The target is large ribosomal subunit protein eL38 from bony vertebrates, possibly only one domain of it. The binder is a nanobody of 124 residues. Both chains are numbered sequentially, so binder positions do not follow an antibody numbering scheme.

Target, eL38: MQGGMGTRPPRIEEIKDFLLTARRKDAKSVKIKKNKDNVKFKVRCSRYLYTLVITDKEKAEKLKQSLPPGIGGCGSPGSGGGGGR

Starting nanobody: QVQLVESGGGLVQAGGSLRLSCAASGRTSSVKEMGWFRQAPGKEREFVAAIMVLLDVKYYADSVKGRFTISRDNAKNTVYLQMNSLKPEDTAVYYCAADNDNNGGEDPSNWDYWGQGTQVTVSS

Computed backbone of the complex, before any changes:
């Protein structure tokens, strides 16, 4: 059993790792922020907030379309009481 | 609405290689993920490999990592499983699966469409 004991959470540098993280049962929500030069995707899990930064706008749009159902940031229950996501 | 047909199975000696194919037809534009499962006699269907179509993201069961490679020909709506360094424990019926939600994973119940399967037999 490995926790975040004594270390920072792993950084997500690849789209594959972000998508697999977003599929985890403890993944609660994804936030997407479009900046001038990049798009940031953040997935909140039970212990950590994982971030992927993408500069390629086409890949960012494809990633948005590839998120598991029910996990997108807009309209998702993100505070207390929420059920399955 | 989606039909899947597997091919390429057969008998091969341990250490050998096979390539399986899965052709998708019908409303294939709705398919977001395709994958392979297998079922050995007396065992439950288990996950082998999958590919998320839009970004070409691939993932594998630990038992096949480094030996099996999944790939896709988007022009033909066909997914392949290249199986190298085959072992007798790889003997199974291999099933192609497809999912419209890009949330297939290792649980067979998450997958919407299935093929009829192709037999792979690895002799010792």
């Amino acid at each position: 059993m490995q926790g975040g004991m004594g270390t920072r959470p792993p950084r997500i540098e690849e789209i594959k790792d972000f998508l697999l993280t977003a599929r985890r049962k403890d993944a609660k929500s994804v936030k997407i922020k479009k900046n001038k030069d990049n798009v940031k995707f953040k997935v909140r899990c039970s212990r950590y907030l994982y971030t992927l930064v993408i500069t390629d706008k086409e890949k960012a749009e494809k990633l948005k379309q590839s998120l598991p159902p029910g996990i997108g940031g807009c309209g998702s229950p993100g505070s207390g009481g929420g059920g399955g996501r | 609405q989606v039909q899947l047909v597997e091919s390429g199975g057969g008998l091969v000696q341990a250490g050998g290689s096979l390539r399986l194919s899965c052709a998708a037809s019908g409303r294939t534009s709705s398919v977001k993920e395709m994958g392979w499962f297998r079922q050995a006699p007396g065992k439950e269907r288990e996950f082998v490999a999958a590919i998320m179509v839009l970004l070409d993201v691939k993932y594998y069961a630990d038992s096949v990592k480094g030996r099996f490679t999944i790939s896709r020909d988007n022009a033909k709506n066909t997914v392949y499983l290249q199986m190298n360094s085959l072992k007798p424990e790889d003997t199974a019926v291999y099933y192609c699966a497809a999912d419209n939600d890009n949330n297939g994973g290792e649980d067979p119940s998450n997958w919407d469409y299935w093929g009829q399967g192709t037999q792979v037999t690895v002799s010792s």

The starting design sits across two helical stretches of the target, residues 15–23 and 59–66, and the loop that follows at 67–69. From CDR1, binder Glu33 forms a salt bridge with target Arg23. CDR2 supplies most of the greasy contact: Met52 lies against Leu19 and Arg23, Leu54 against Lys62 and Gln65, Leu55 against Lys62 and Leu63, and Val57 against Lys16. Tyr59 covers Leu20 and hydrogen-bonds to Arg23, while the backbone of Lys58 hydrogen-bonds to Lys16. In CDR3, Asn102 bonds to Arg23 through both backbone and side chain, and its side chain also reaches the backbone of Ser66. Asp101 and Asn103 rest on Pro69 and Pro68.

Every structure and every binding outcome below is computed; no laboratory affinity measurement supports them. Each candidate is compared with the parent, the best-ranked design up to that point.

### Candidate 1: E33Q

Under E33Q, predicted binding to the target is essentially unaffected, and the parent stays as it is. Glu33 pairs its negative charge with target Arg23; the neutral Gln33 makes only slight contact there. Tyr59 also loses its hydrogen bond to Arg23, but the backbone of Asn103 gains one, which may help offset the losses.

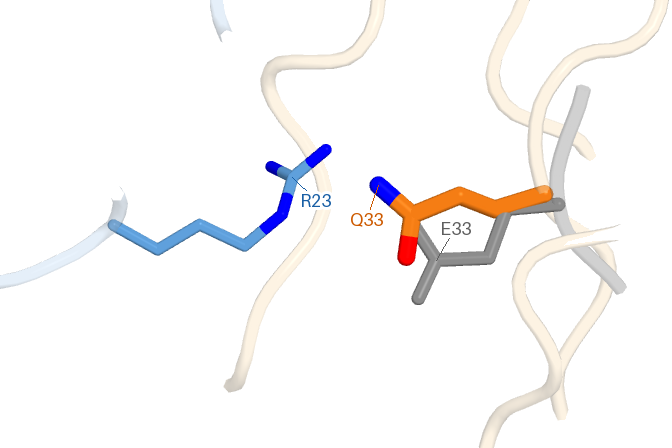
Close-up of E33Q, with the old side chain in gray, the new one in orange and target Arg23 in blue. Each close-up shows one of several predicted models, with close polar atoms joined by dashes; the text counts only contacts that most of the models share.

### Candidate 2: M52F

With M52F introduced, the predicted affinity of the binder for the target rises, and Phe52 is carried into the new parent. Both side chains lie against target Leu19 and Arg23. The flat aromatic ring probably covers this mixed greasy and charged patch better than the thin Met chain. Nearby, the Asn102 side chain exchanges its bonds to Arg23 and the Ser66 backbone for bonds to the backbones of Gln65 and Leu67.

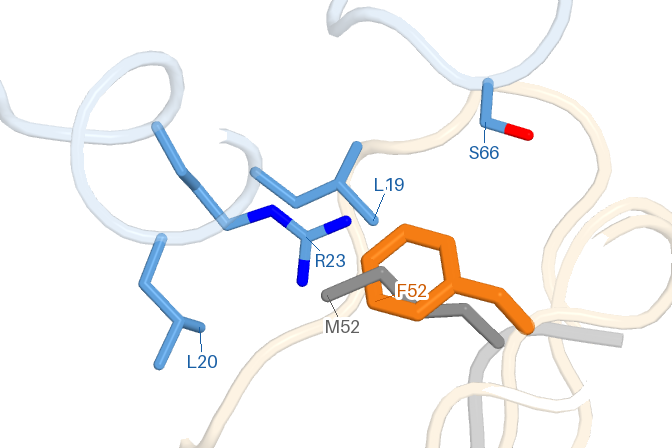
Close-up of M52F, with target Leu19, Leu20, Arg23 and Ser66.

### Candidate 3: F52M, N103G and S109G

Predicted annotation for F52M with N103G and S109G: affinity-reducing. The parent is kept. Met52 still touches Leu19 and Arg23, but without an aromatic ring. Gly103 has no side chain to hold against Pro69, where Asn103 rests in the parent. Position 109 has no steady target contact in either design. Losing side-chain surface at 52 and 103 may explain the drop, though the three mutations are not separated.

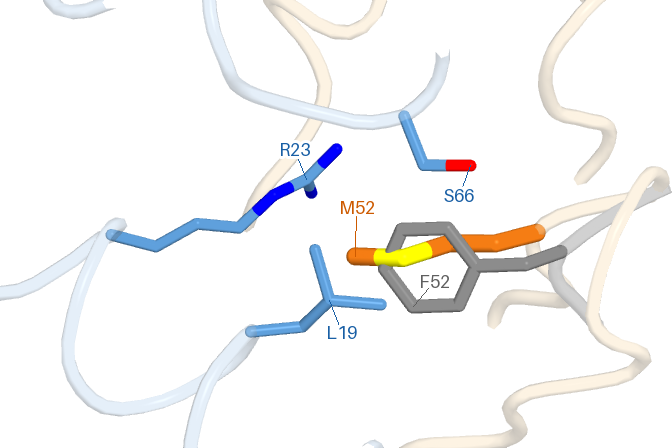
Close-up of F52M, with target Leu19, Arg23 and Ser66.

### Candidate 4: K58P

Under K58P, binding to the target is predicted to be about the same, so the parent remains. In the parent, Lys58 only grazes target Lys16, and Pro58 does likewise. Proline cannot offer a backbone N–H, but the parent shows no steady hydrogen bond here to lose. The neighbouring Val57 gives up its contact with Leu19, apparently at little cost.

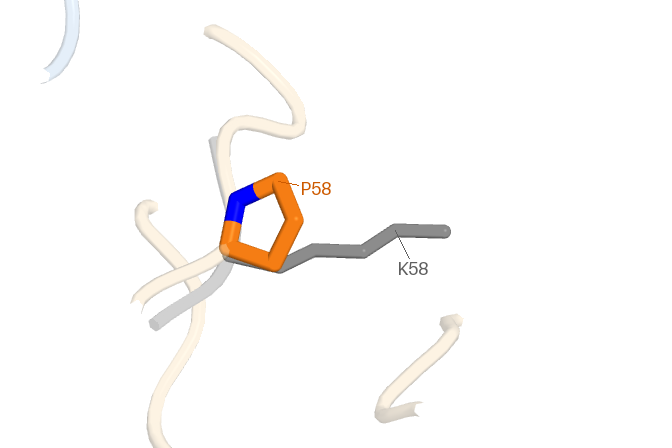
Close-up of K58P, where no target residue is close enough to be drawn.

### Candidate 5: F52L, N102A and G105S

With F52L, N102A and G105S introduced together, the predicted affinity falls sharply, and the parent is retained. The model gives no reliable placement for this variant, so its new contacts cannot be read. In the parent, Asn102 bonds through its side chain to the backbones of Gln65 and Leu67, and Ala has no polar group to replace that. Leu52 also lacks the ring of Phe52. Either change could contribute; Gly105 lies only at the fringe of Arg23.

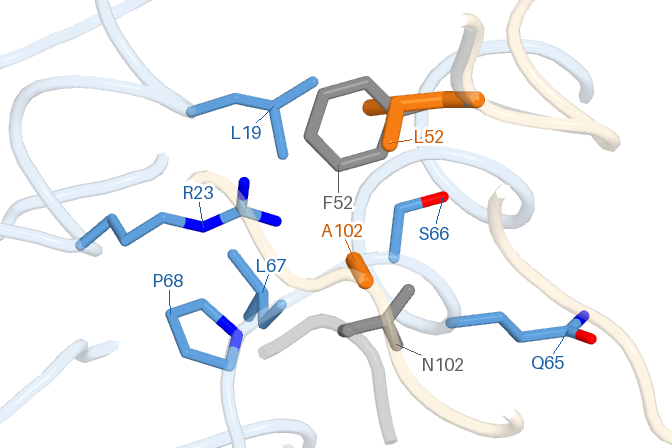
Close-up of N102A and F52L laid onto the earlier design's pose, with target Leu19, Arg23, Gln65, Ser66, Leu67 and Pro68.

### Candidate 6: L54M and L55F

Predicted annotation for L54M with L55F: affinity-reducing, leaving the parent in place. Met54 keeps Lys62 but loses Gln65. Phe55 touches more of the target than Leu55 did, adding Leu19 and Ser66 to Ile15, Lys62 and Leu63. Elsewhere, Tyr59 loses its hydrogen bond to Arg23 and Asn103 leaves Pro69. The larger ring at 55 may disturb its surroundings, so extra contact there does not guarantee a gain.

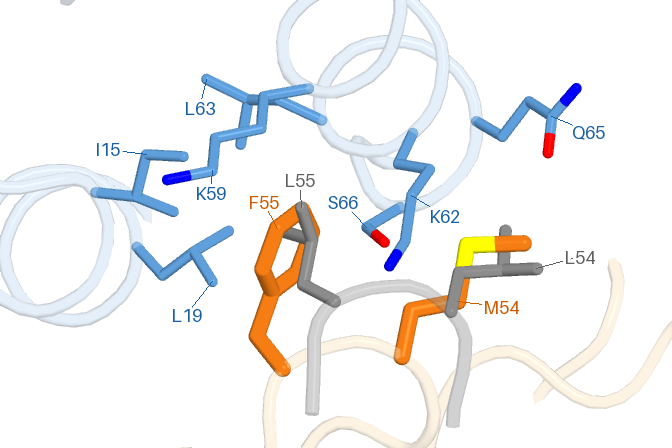
Close-up of L55F and L54M, with target Ile15, Leu19, Lys59, Lys62, Leu63, Gln65 and Ser66.

### Candidate 7: N103R and D112N

Under N103R with D112N, binding to the target is predicted to be better, and both mutations enter the new parent. Arg103 stays against Pro69, as Asn103 did, and its longer chain may shield more of that proline. Position 112 makes no steady contact before or after. Phe52 now also touches Ser66. The two mutations arrive together, so their shares in the gain are unknown.

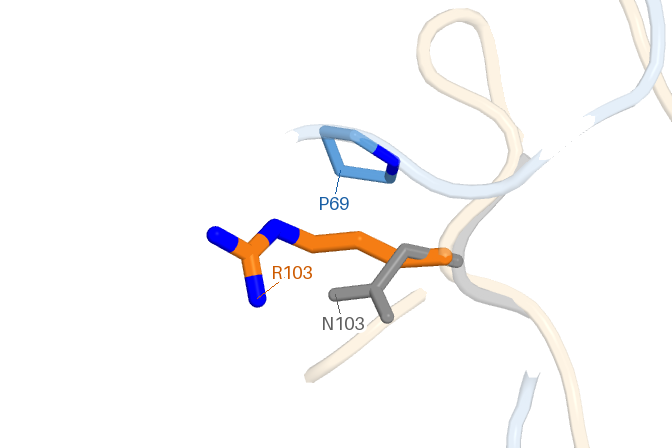
Close-up of N103R, with target Pro69.

### Candidate 8: K32W

With K32W introduced, the predicted affinity of the binder for the target drops by a large margin, and the parent is unchanged. Lys32 in CDR1 only brushes target Gln65, whereas Trp32 presses firmly against it. The contacts therefore show a gain and do not explain the loss. Trp is much bulkier, and crowding is one possible cause.

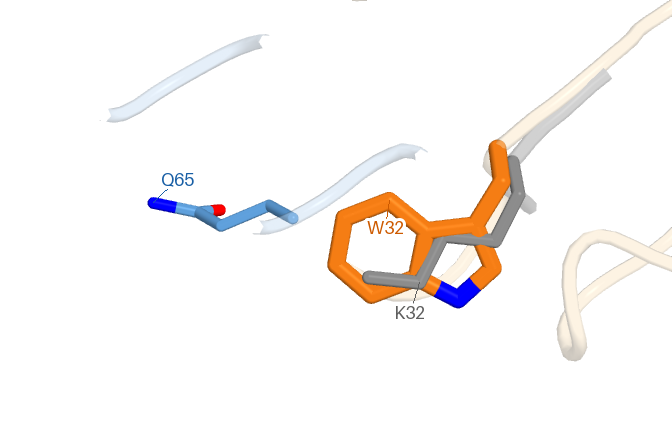
Close-up of K32W, with target Gln65.

### Candidate 9: F52H, G104Y and G105E

Predicted annotation for F52H with G104Y and G105E: strongly affinity-reducing. The parent holds. No dependable pose is available for the variant. In the parent, Phe52 covers Leu19, Arg23 and Ser66, while Gly104 and Gly105 skim past Arg23. His52 is aromatic but more polar than Phe, which may suit Leu19 less well. Two glycines also become much larger residues, so the cause cannot be assigned to one position.

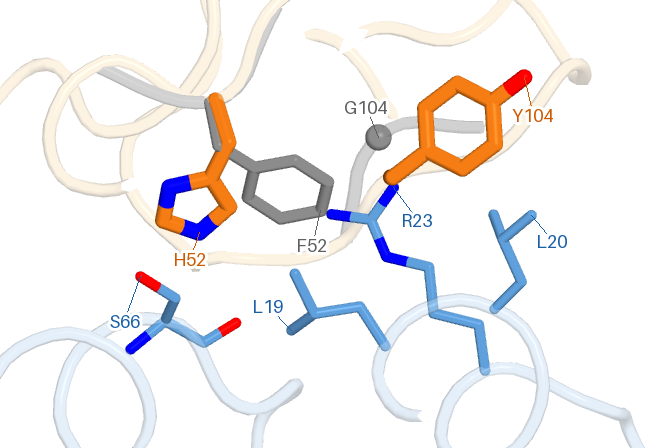
Close-up of F52H and G104Y laid onto the earlier design's pose, with target Leu19, Leu20, Arg23 and Ser66.

### Candidate 10: F52M, D101G and R103N

Under F52M, D101G and R103N, binding to the target is predicted to be far worse, and the parent stays. Met52 retains Leu19 and Arg23 but loses Ser66, and Val57 loses Leu19. Asn103 still rests on Pro69, while residue 101 has only marginal contact with that proline in both designs. The smaller greasy surface may contribute, but such modest contact changes do not fully account for so large a fall.

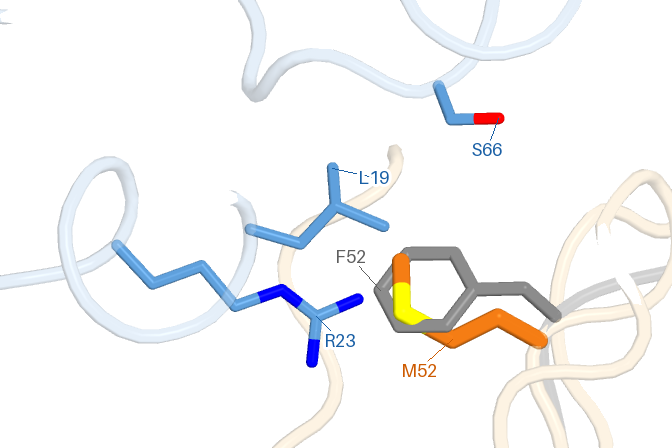
Close-up of F52M, with target Leu19, Arg23 and Ser66.

### Candidate 11: F52M, D99A and R103N

With F52M, D99A and R103N introduced, the affinity is again predicted to fall steeply, and the parent is kept. Met52 loses Ser66 as before, and Asn103 still meets Pro69. Asp99 has no steady target contact in the parent, so its replacement by Ala removes none that can be seen. Asp101 even gains Pro69, and the Asn102 side chain gains the Ser66 backbone. The contacts leave most of this loss unexplained.

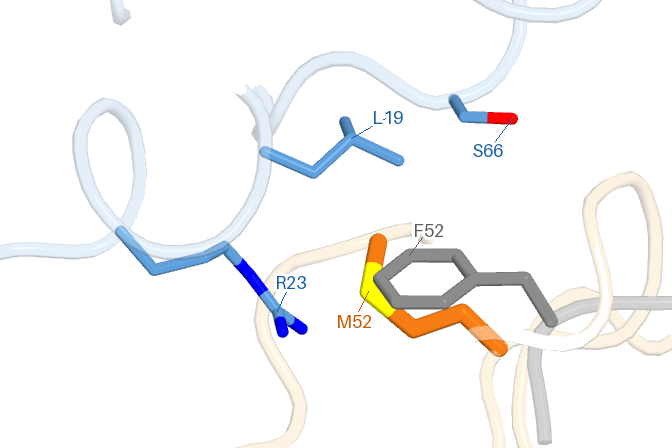
Close-up of F52M, with target Leu19, Arg23 and Ser66.

### Candidate 12: E33Q and L55E

Predicted annotation for E33Q with L55E: strongly affinity-reducing, so the parent continues. The variant's pose is too uncertain to read. In the parent, Leu55 sits among Ile15, Lys62 and Leu63. A charged Glu could meet the lysine but would probably be poorly placed beside the two greasy residues. E33Q was nearly neutral alone in an earlier parent, which points towards L55E without proving it.

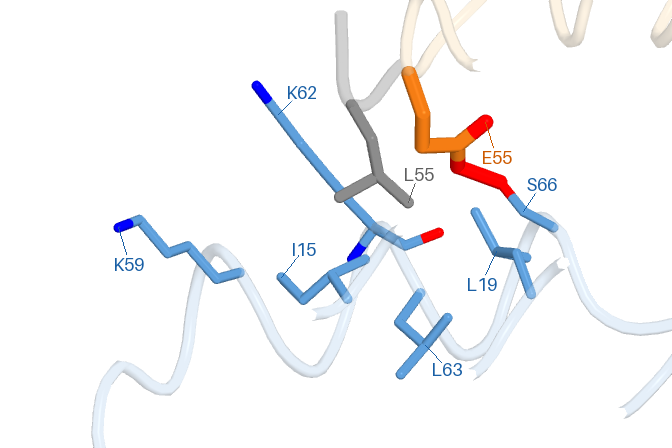
Close-up of L55E, with target Ile15, Leu19, Lys59, Lys62, Leu63 and Ser66.

### Candidate 13: L54A and R103G

Under L54A with R103G, binding to the target is predicted to be much worse, and the parent remains. Again the modelled pose cannot be trusted. Leu54 covers Lys62 and Gln65 in the parent, and Arg103 covers Pro69. Both replacements cut the side chain back severely, so lost surface is a likely reason, with the two shares unresolved.

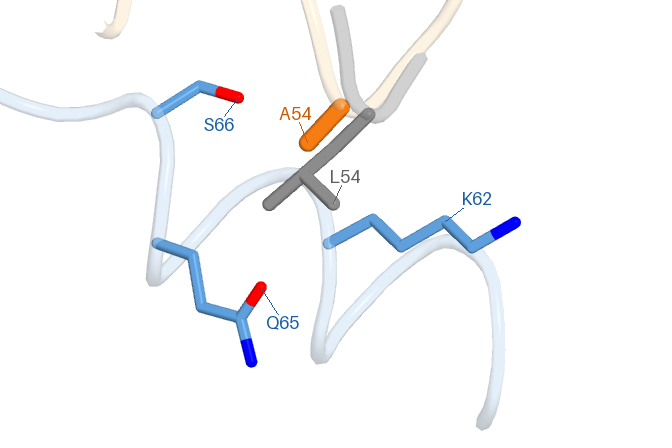
Close-up of L54A, with target Lys62, Gln65 and Ser66.

### Candidate 14: F52L and V57R

With F52L and V57R introduced, the predicted affinity falls heavily, and the parent is unchanged. The new pose is unreliable. Val57 sits against Lys16 and Leu19 in the parent; Arg57 would bring a positive charge towards a lysine, a plausible source of repulsion. Leu52 also replaces the aromatic Phe52, so the blame may be shared.

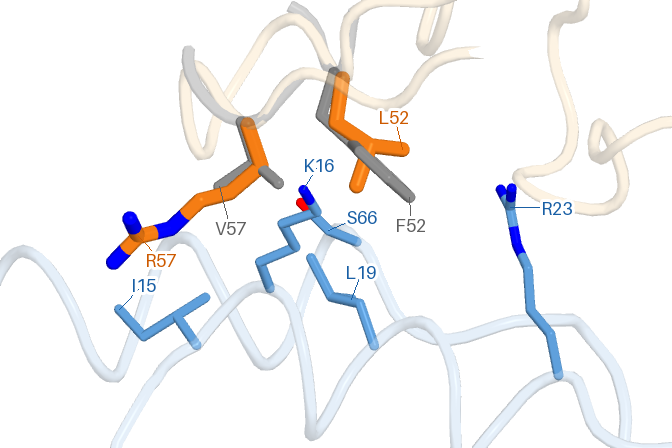
Close-up of F52L and V57R laid onto the earlier design's pose, with target Ile15, Lys16, Leu19, Arg23 and Ser66.

### Candidate 15: L54T and G105S

Predicted annotation for L54T with G105S: strongly affinity-reducing. The parent stands. Thr54 keeps Lys62 but loses Gln65, consistent with its being shorter and more polar than Leu. Residue 105 remains on the edge of Arg23, and Tyr59 contacts Leu20. The loss at 54 is the clearest change, though G105S is not tested separately.

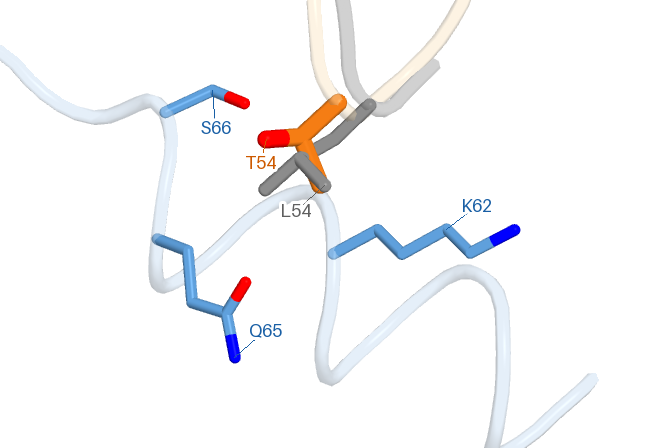
Close-up of L54T, with target Lys62, Gln65 and Ser66.

### Candidate 16: F52M, R103G and W111Y

Under F52M, R103G and W111Y, binding to the target is predicted to be far worse, and the parent is retained. Met52 loses Ser66, and Gly103 leaves only faint contact with Arg23 and Pro69. Leu55 loses Ile15, while Asn102 loses its backbone bond to Arg23 and its contact with Leu67. Position 111 has no steady target contact in either design. Reduced side-chain bulk may loosen the interface, but no single mutation can be singled out.

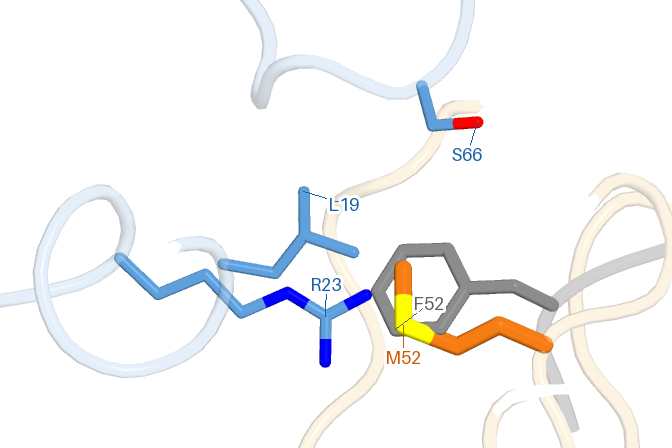
Close-up of F52M, with target Leu19, Arg23 and Ser66.

### Candidate 17: V31T, V53L and L55I

With V31T, V53L and L55I introduced, the predicted affinity of the binder for the target rises, and all three mutations are carried forward. Ile55 keeps Ile15, Lys62 and Leu63 and adds Lys59; its branched, greasy side chain appears to suit this patch. Positions 31 and 53 make no steady contact before or after. Asp99 gains a salt bridge with Arg23, and the Arg103 backbone gains a hydrogen bond to it. Which mutation matters most is unresolved.

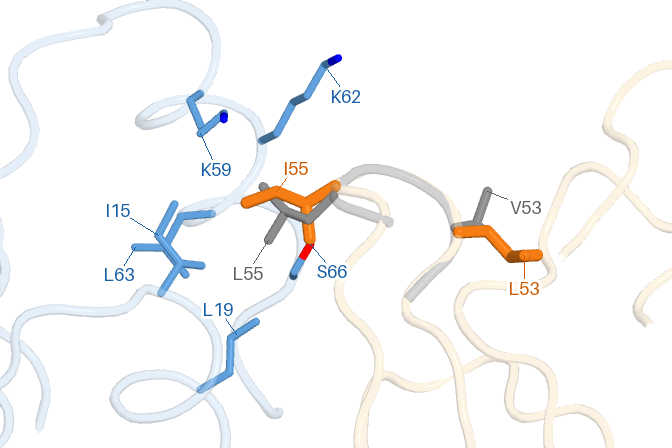
Close-up of L55I and V53L, with target Ile15, Leu19, Lys59, Lys62, Leu63 and Ser66.

### The resulting design

The last candidate is the overall best, predicted to bind far better than the starting design. It carries V31T, M52F, V53L, L55I, N103R and D112N.

Final nanobody: QVQLVESGGGLVQAGGSLRLSCAASGRTSSTKEMGWFRQAPGKEREFVAAIFLLIDVKYYADSVKGRFTISRDNAKNTVYLQMNSLKPEDTAVYYCAADNDNRGGEDPSNWNYWGQGTQVTVSS

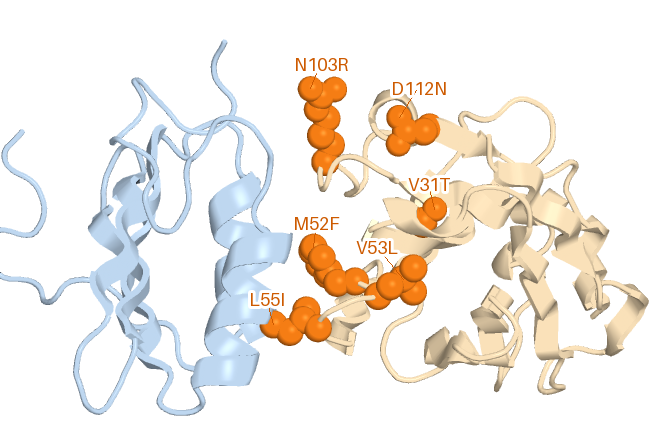
The whole final complex, with the target in pale blue, the binder in pale orange and the side chains that differ from the start as orange spheres.

### What this target wants from a binder

The predictions favor a greasy CDR2 ridge along the two target helices. At 52, they favor Phe against Leu19 and Arg23: M52F is the isolated gain, and every set containing Met, Leu or His in its place ranks lower. At 54, Leu over Lys62 and Gln65 looks best, although Met, Ala and Thr were tried only in combinations. At 55, a mid-sized greasy residue is favored; Ile arrives with a gain, while the sets with Phe or Glu lose. Val57 suits its place by Lys16 and Leu19, and adding positive charge there looks unwise.

Arg23 is the polar centre. Acidic residues can pair with it, as Glu33 and Asp99 do in the final model, yet E33Q alone costs little. Asn102 supplies hydrogen bonds to Arg23 and the nearby target backbone, and is best kept. At 103, the predictions favor Arg beside Pro69 over Asn or Gly, again with other mutations present. Lys58 appears tolerant of change, whereas a bulky Trp at 32 is best avoided, even though it adds contact.